The target was the archaeal ribonuclease VapC.

Target sequence: MIIIDTDILIEIFDKKSEKGAEALKRVLESGEDISITAINLHEILYGLQKYAKPVMEVLRLPVLSYTKRDASLSAKIELEAESRGLPIRRTDAMIASIAINNGASLYTLDIKHFKPLEALGLKLFP

Starting nanobody sequence: EVQLVESGGGVVQPGGSLRLSCAASGFLVSSDYMYWYRQAAGIERELIASIFSEENINYVDSVKGRFTISRDNSENTMYLQMNSLRAEDTGLYYCTAIVIEIDPRTLNVGEYWGQGTLVTVSS

Computed backbone of the complex, before any changes:
């Protein structure tokens, strides 16, 4: 399973860019199923609605909830990242915890901020 | 079932025009990423045009200004208007789509190709 991060969702559904098309081809070549997190859904819906853009395609996406188990892991990820001096946002830790707990790979353009979380159990989609 | 069916190919003189059609079923042409490729004899398929949205339409340099890609949502059909045709435009023309298929628990991505329509530009 591949979780699509918000920056890639923007390229696919908002911009419909060359980067979005390339991301879809890479996912196709992997043969893996796609999901997003509730955190990603919040972020993409906010961005689309702020500019009065259609949301129907995004609302159809399969969404993984942010559960009690995810909250427990994300707090540990955030504290451990801070102790190592890693630049992490709370939402990054939340997305990473959902990915880890679901055995999923995260597909993101924000490699700089997510790459260090591999040491904490995150798998990045190549 | 996703299907793409090309039509509108034929024989035309240099400087002539043709309009290719790509009739789609199993998905909406307005929702997905669509392309035109061509293949001349003995050459690999080449991307010639793409339409991702009305705001993101791209052409290779060799066809830019002569070819126009468009979509008709009411007919669920993509078009390629080819003007000022040259002998080098001769080849088999394919429409393709990257389709996002959603079911209640999962999302799948598929790449689909038509059978091709032949364009011959002969002097």
């Amino acid at each position: 399973m591949i979780i699509i991060d918000t920056d890639i969702l923007i390229e696919i559904f908002d911009k419909k860019s060359e980067k979005g098309a390339e991301a879809l081809k890479r996912v196709l070549e992997s043969g893996e199923d796609i999901s997003i997190t509730a955190i990603n859904l919040h972020e993409i819906l906010y961005g689309l609605q702020k500019y009065a853009k259609p949301v129907m395609e995004v609302l159809r996406l399969p969404v993984l909830s942010y559960t009690k188990r995810d909250a427990s892991l994300s707090a540990k990820i955030e504290l451990e990242a801070e102790s190592r001096g890693l630049p992490i946002r709370r939402t990054d830790a939340m997305i990473a915890s959902i990915a880890i707990n679901n055995g999923a790979s995260l597909y993101t353009l924000d490699i700089k901020h997510f790459k260090p979380l591999e040491a904490l159990g995150l798998k990045l989609f190549p | 079932e996703v299907q793409l069916v090309e039509s509108g190919g034929g024989v035309v003189q240099p400087g002539g025009s043709l309009r290719l059609s790509c009739a789609a079923s199993g998905f909406l042409v307005s929702s997905d990423y669509m392309y035109w490729y061509r293949q001349a004899a003995g050459i690999e398929r080449e991307l010639i045009a793409s339409i991702f949205s009305e705001e993101n339409i791209n052409y290779v340099d060799s066809v830019k200004g002569r070819f126009t890609i468009s979509r008709d949502n009411s007919e669920n059909t993509m078009y390629l208007q080819m003007n000022s045709l040259r002998a080098e435009d001769t080849g088999l023309y394919y429409c393709t789509a990257i389709v996002i298929e959603i079911d209640p628990r999962t999302l799948n991505v598929g790449e689909y190709w038509g059978q091709g329509t032949l364009v011959t530009v002969s002097s």

All structures and outcomes were computed rather than measured, with each mutation judged by how a model rated the predicted interface.

Round 1 tried S53D/V109F on the starting nanobody, the first baseline, and the calculation strongly disfavored it. Binder S53 in CDR2 had rested against target K16, and V109 in CDR3 against the helical target residues L24, V27 and L28. The variant could not be placed reliably. Phenylalanine may have been too bulky for that patch, but neither mutation was tested alone.

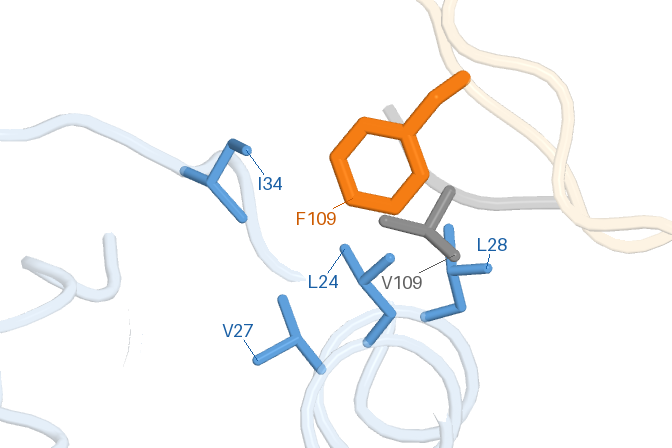
V109F beside target L24, V27, L28 and I34, with the old side chain gray, the new one orange and target residues blue. These views use one predicted model apiece and draw its polar contacts as dashes; only those that persist from model to model count as bonds in the text.

In round 2, S31E/L107F was more likely to bind, by the model, and became the baseline. In CDR1, S31 had only grazed target K16 and E57. E31 formed a salt bridge with target R60 and a backbone hydrogen bond to K16, though it lay against the like-charged E57. In CDR3, F107 kept leucine's contacts with target I34, L61 and P62 but lost the backbone hydrogen bond to I34. Either the salt bridge or the larger ring could have supplied the gain.

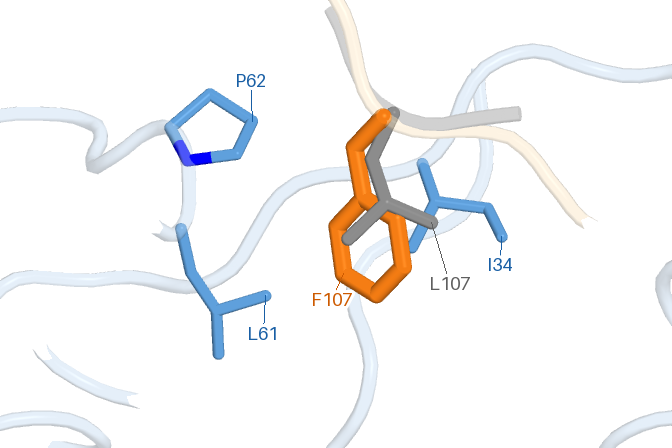
L107F beside target I34, L61 and P62.

Round 3, I100T/F107L, was expected to reduce affinity sharply. Binder I100 had nestled against target F13 and L24, and the variant had no dependable pose. Since leucine at 107 had docked in the starting design, the smaller, polar threonine was the likelier cause.

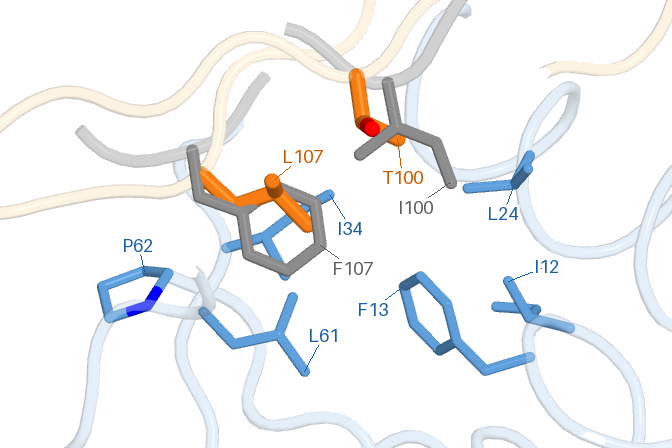
I100T/F107L with target F13, L24, I34, L61 and P62.

F52M, in round 4, left the nanobody far less likely to bind, by the model. The CDR2 ring had covered target K16, S17, E18 and A21, where a loop meets a helix. With methionine no convincing complex emerged, suggesting that a flexible chain could not replace the flat aromatic face.

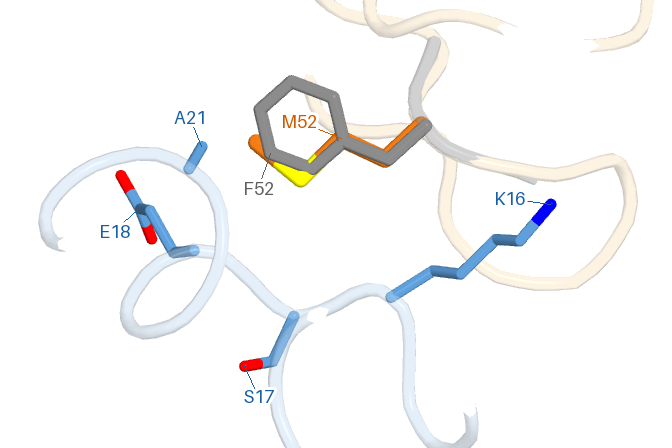
F52M beside target K16, S17, E18 and A21.

Round 5 introduced S53R/N56S, which the calculation heavily disfavored. Binder S53 had touched target K16, while N56 had hydrogen-bonded to that lysine's backbone. Arginine may have crowded the loop, or serine fallen short of the bond, but the pose was too uncertain to tell.

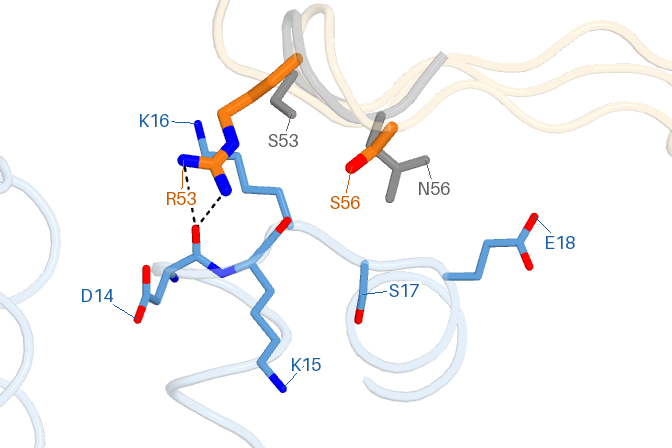
S53R/N56S along target D14 through E18.

In round 6, E31R/F52R was expected to reduce affinity greatly. Binder R31 made no lasting contact, giving up the salt bridge to target R60. R52 hydrogen-bonded to the backbone of target K16 but no longer covered S17, E18 or A21, and binder N58 lost its bond to E18. Both mutations plausibly contributed, bringing positive charge toward basic target residues.

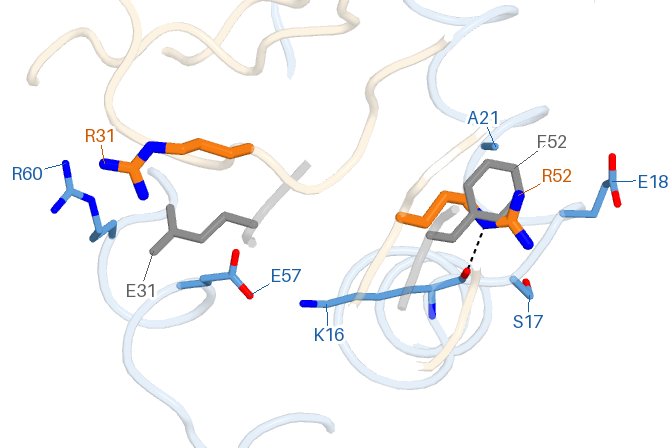
E31R/F52R with target K16, S17, E18, A21, E57 and R60.

The calculation also strongly disfavored N58E/I98Y in round 7. Binder N58 had hydrogen-bonded to target E18, and I98 had leaned on target L24 and K25. No reliable pose remained, so repulsion between glutamates and crowding by tyrosine were only possible explanations.

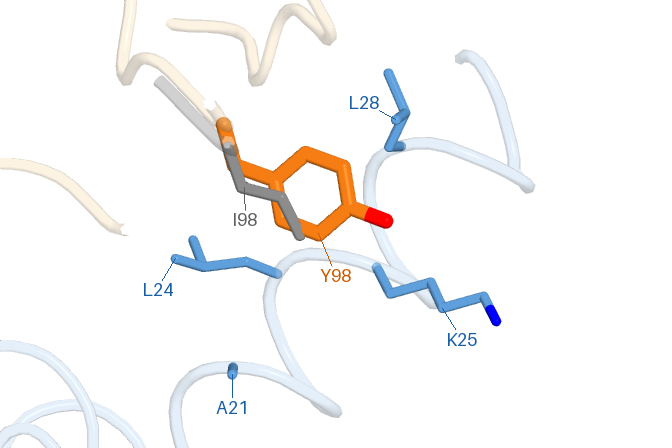
I98Y beside target A21, L24, K25 and L28.

Round 8 tested N56D, which was much less likely to bind, by the model. The variant found no settled position. Asparagine can donate a hydrogen bond to a backbone carbonyl and aspartate cannot, so the mutation probably broke the link to target K16, while adding negative charge near target E18.

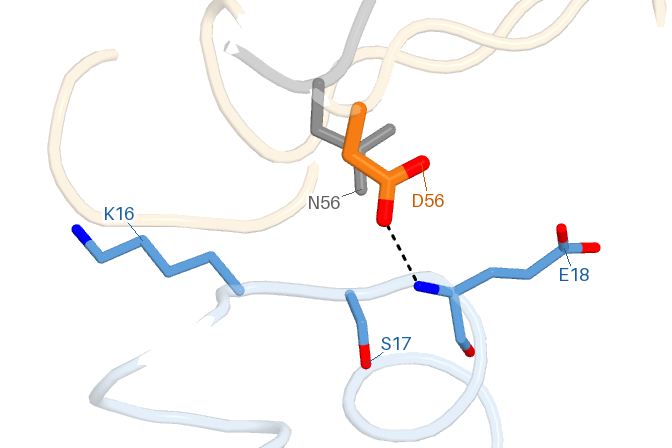
N56D beside target K16, S17 and E18.

In round 9, F107H was favored by the calculation and carried forward. Histidine kept the contact with target P62 and exchanged I34 and L61 for D33, while binder V109 picked up I34. A polar ring may have suited the acidic edge of this hydrophobic patch.

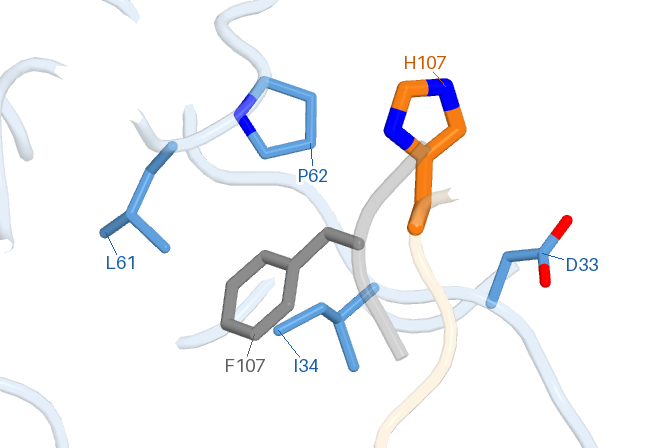
F107H among target D33, I34, L61 and P62.

N58L, in round 10, was expected to reduce affinity and was not kept. Leucine still touched target E18 but could not hydrogen-bond to it, probably a poor trade beside a carboxylate. Elsewhere, binder N56 gained a bond to the backbone of target K15, and binder I102 lost contact with target R60.

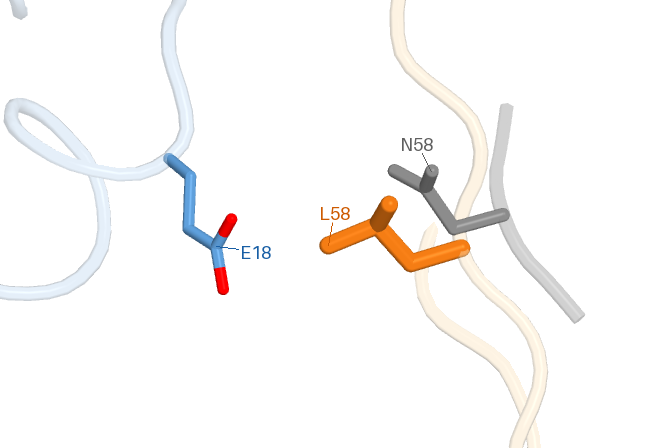
N58L beside target E18.

Round 11 took I100T alone, and by the model it was far less likely to bind. As in round 3, the complex could not be placed with confidence. Target F13 and L24 apparently needed a larger, fully nonpolar partner at this position.

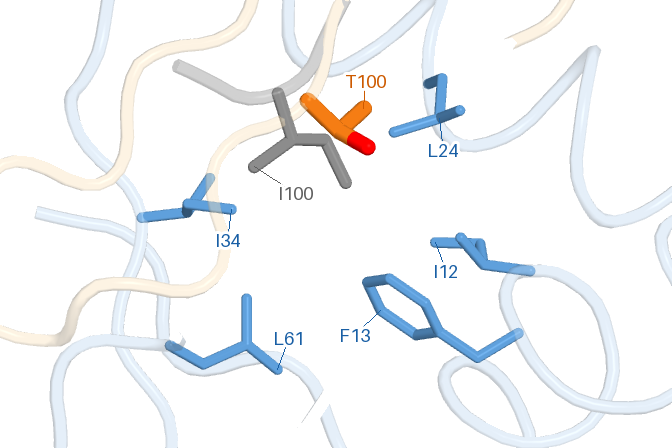
I100T laid onto the earlier design's pose, near target I12, F13, L24, I34 and L61.

In round 12, H107L/N108D was strongly disfavored by the calculation. Binder L107 returned to target I34, L61 and P62, while binder V109 lost target V27 and I34. N108 had only brushed target D33, and D108 now set a like charge beside it. Repulsion was a plausible cause, though inseparable from the change at 107.

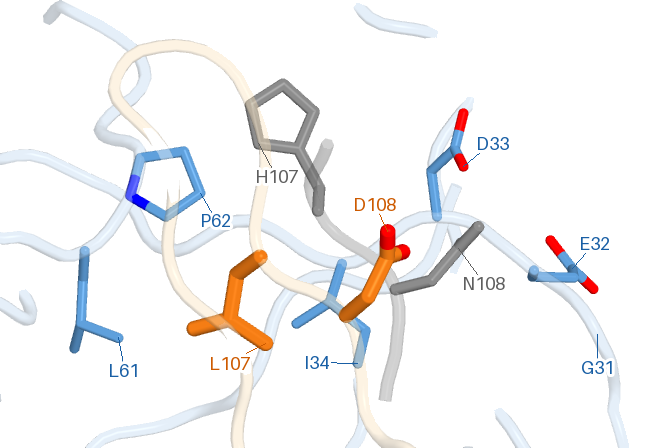
H107L/N108D with target D33, I34, L61 and P62.

Round 13 tried I100L, which was less likely to bind, by the model. Leucine kept target F13 but shifted from L24 toward I34 and L61. Binder Y33 also lost its packing against target I12, as did F52 against target K16 and S17. Side-chain shape therefore seemed to matter here as well as hydrophobicity.

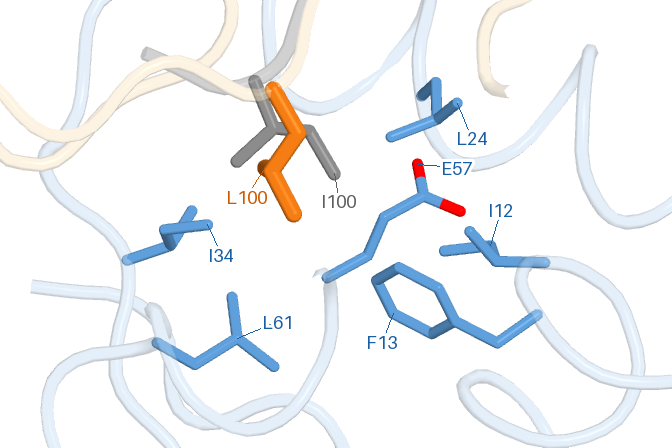
I100L among target F13, L24, I34 and L61.

D103L, in round 14, was expected to enhance affinity and joined the baseline. Neither side chain at this CDR3 position touched the target consistently. Elsewhere, binder D32 gained a salt bridge and I100 a backbone hydrogen bond, both with target R60, and H107 reached target G31. The loop may have rearranged, but no direct contact explained the gain.

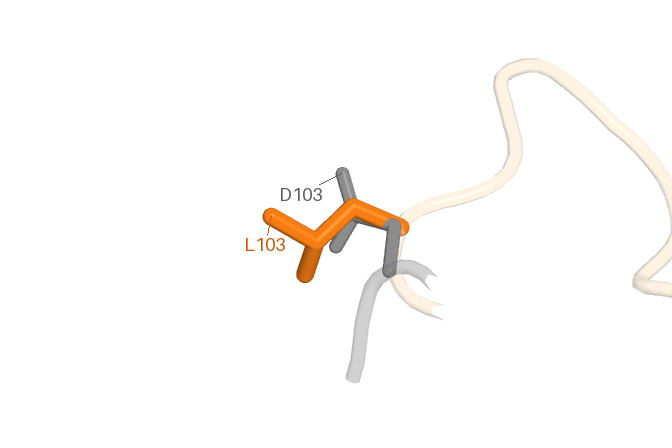
D103L, with no target residue close enough to be drawn.

In round 15, the calculation favored H107F/N108R, which became the baseline. By then binder H107 had been hydrogen-bonding to target G31 and D33, and N108 to target D33 and I34. F107 instead spread across target I34, S35, I36, L61 and P62 and paired backbones with I34, while R108 made only glancing contact. Binder T106 gained a hydrogen bond to target D33, and I102 settled against target L61 and P62. Both links to R60 from round 14 disappeared, along with binder I98's contact with target K25. Because histidine had outdone phenylalanine in round 9, the benefit of this broader packing may have depended on R108 or L103.

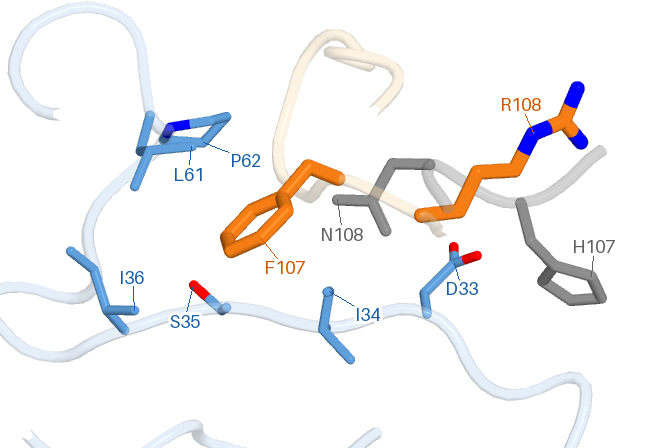
H107F/N108R with the old binder laid onto the new pose, near target D33, I34, S35, I36, L61 and P62.

Round 16, S53R/R108G, was expected to reduce affinity considerably. Binder R53 kept the contact with target K16 and added a hydrogen bond to the backbone of D14, while G108 merely skimmed target I34. Binder Y33 shifted its packing from target I12 to G20. These contacts did not explain so large a loss, although glycine may have loosened CDR3.

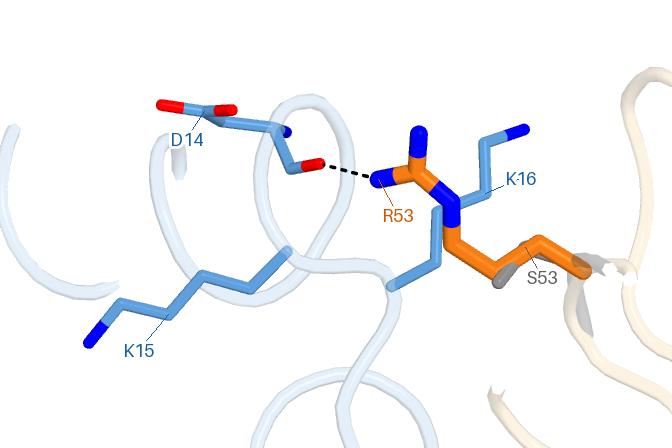
S53R beside target D14, K15 and K16.

In round 17, Y35H was disfavored by the calculation and set aside. This CDR1 tyrosine had lightly touched target A21 and K25, and histidine held no stable contact. So little was lost directly that tyrosine may instead have supported neighboring binder residues.

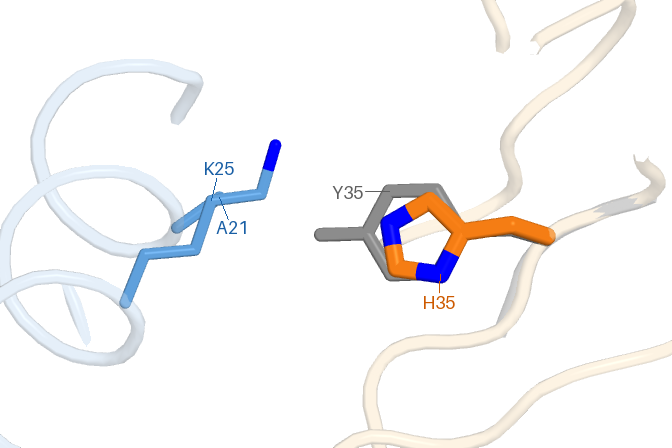
Y35H beside target A21 and K25.

The best variant was the round 15 baseline, carrying S31E/D103L/L107F/N108R, and by the model it was far more likely to bind than the start.

Final sequence: EVQLVESGGGVVQPGGSLRLSCAASGFLVSEDYMYWYRQAAGIERELIASIFSEENINYVDSVKGRFTISRDNSENTMYLQMNSLRAEDTGLYYCTAIVIEILPRTFRVGEYWGQGTLVTVSS

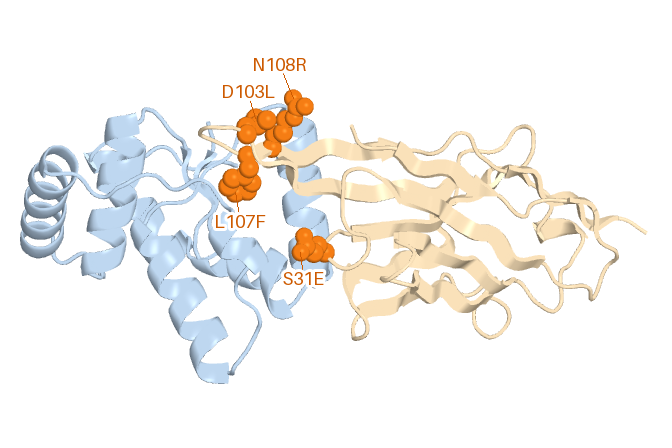
The whole final complex, with the target pale blue, the binder pale orange and side chains that differ from the start as orange spheres.

Overall, the predictions favored a binder that covered target F13, L24, V27 and L28 with nonpolar side chains, supplied by I98, I100 and V109, with isoleucine preferred at 100 over both leucine and threonine. Around target K16 to A21, they favored the aromatic Y33 and F52, a small residue at 53, and neutral hydrogen-bonding amides at 56 and 58. At the target loops bearing I34 and P62, the better variants had a ring at 107, histidine or phenylalanine depending on its neighbors. The best also placed E31 against target R60 and carried L103 and Y35, whose benefits appeared indirect.

The predictions argued against methionine at 52, aspartate at 56 and leucine at 58. With less certainty, because the mutations came in pairs, they also argued against arginine at 31, 52 or 53, bulky rings at 98 or 109, glycine at 108, and acidic side chains facing target E18 or D33.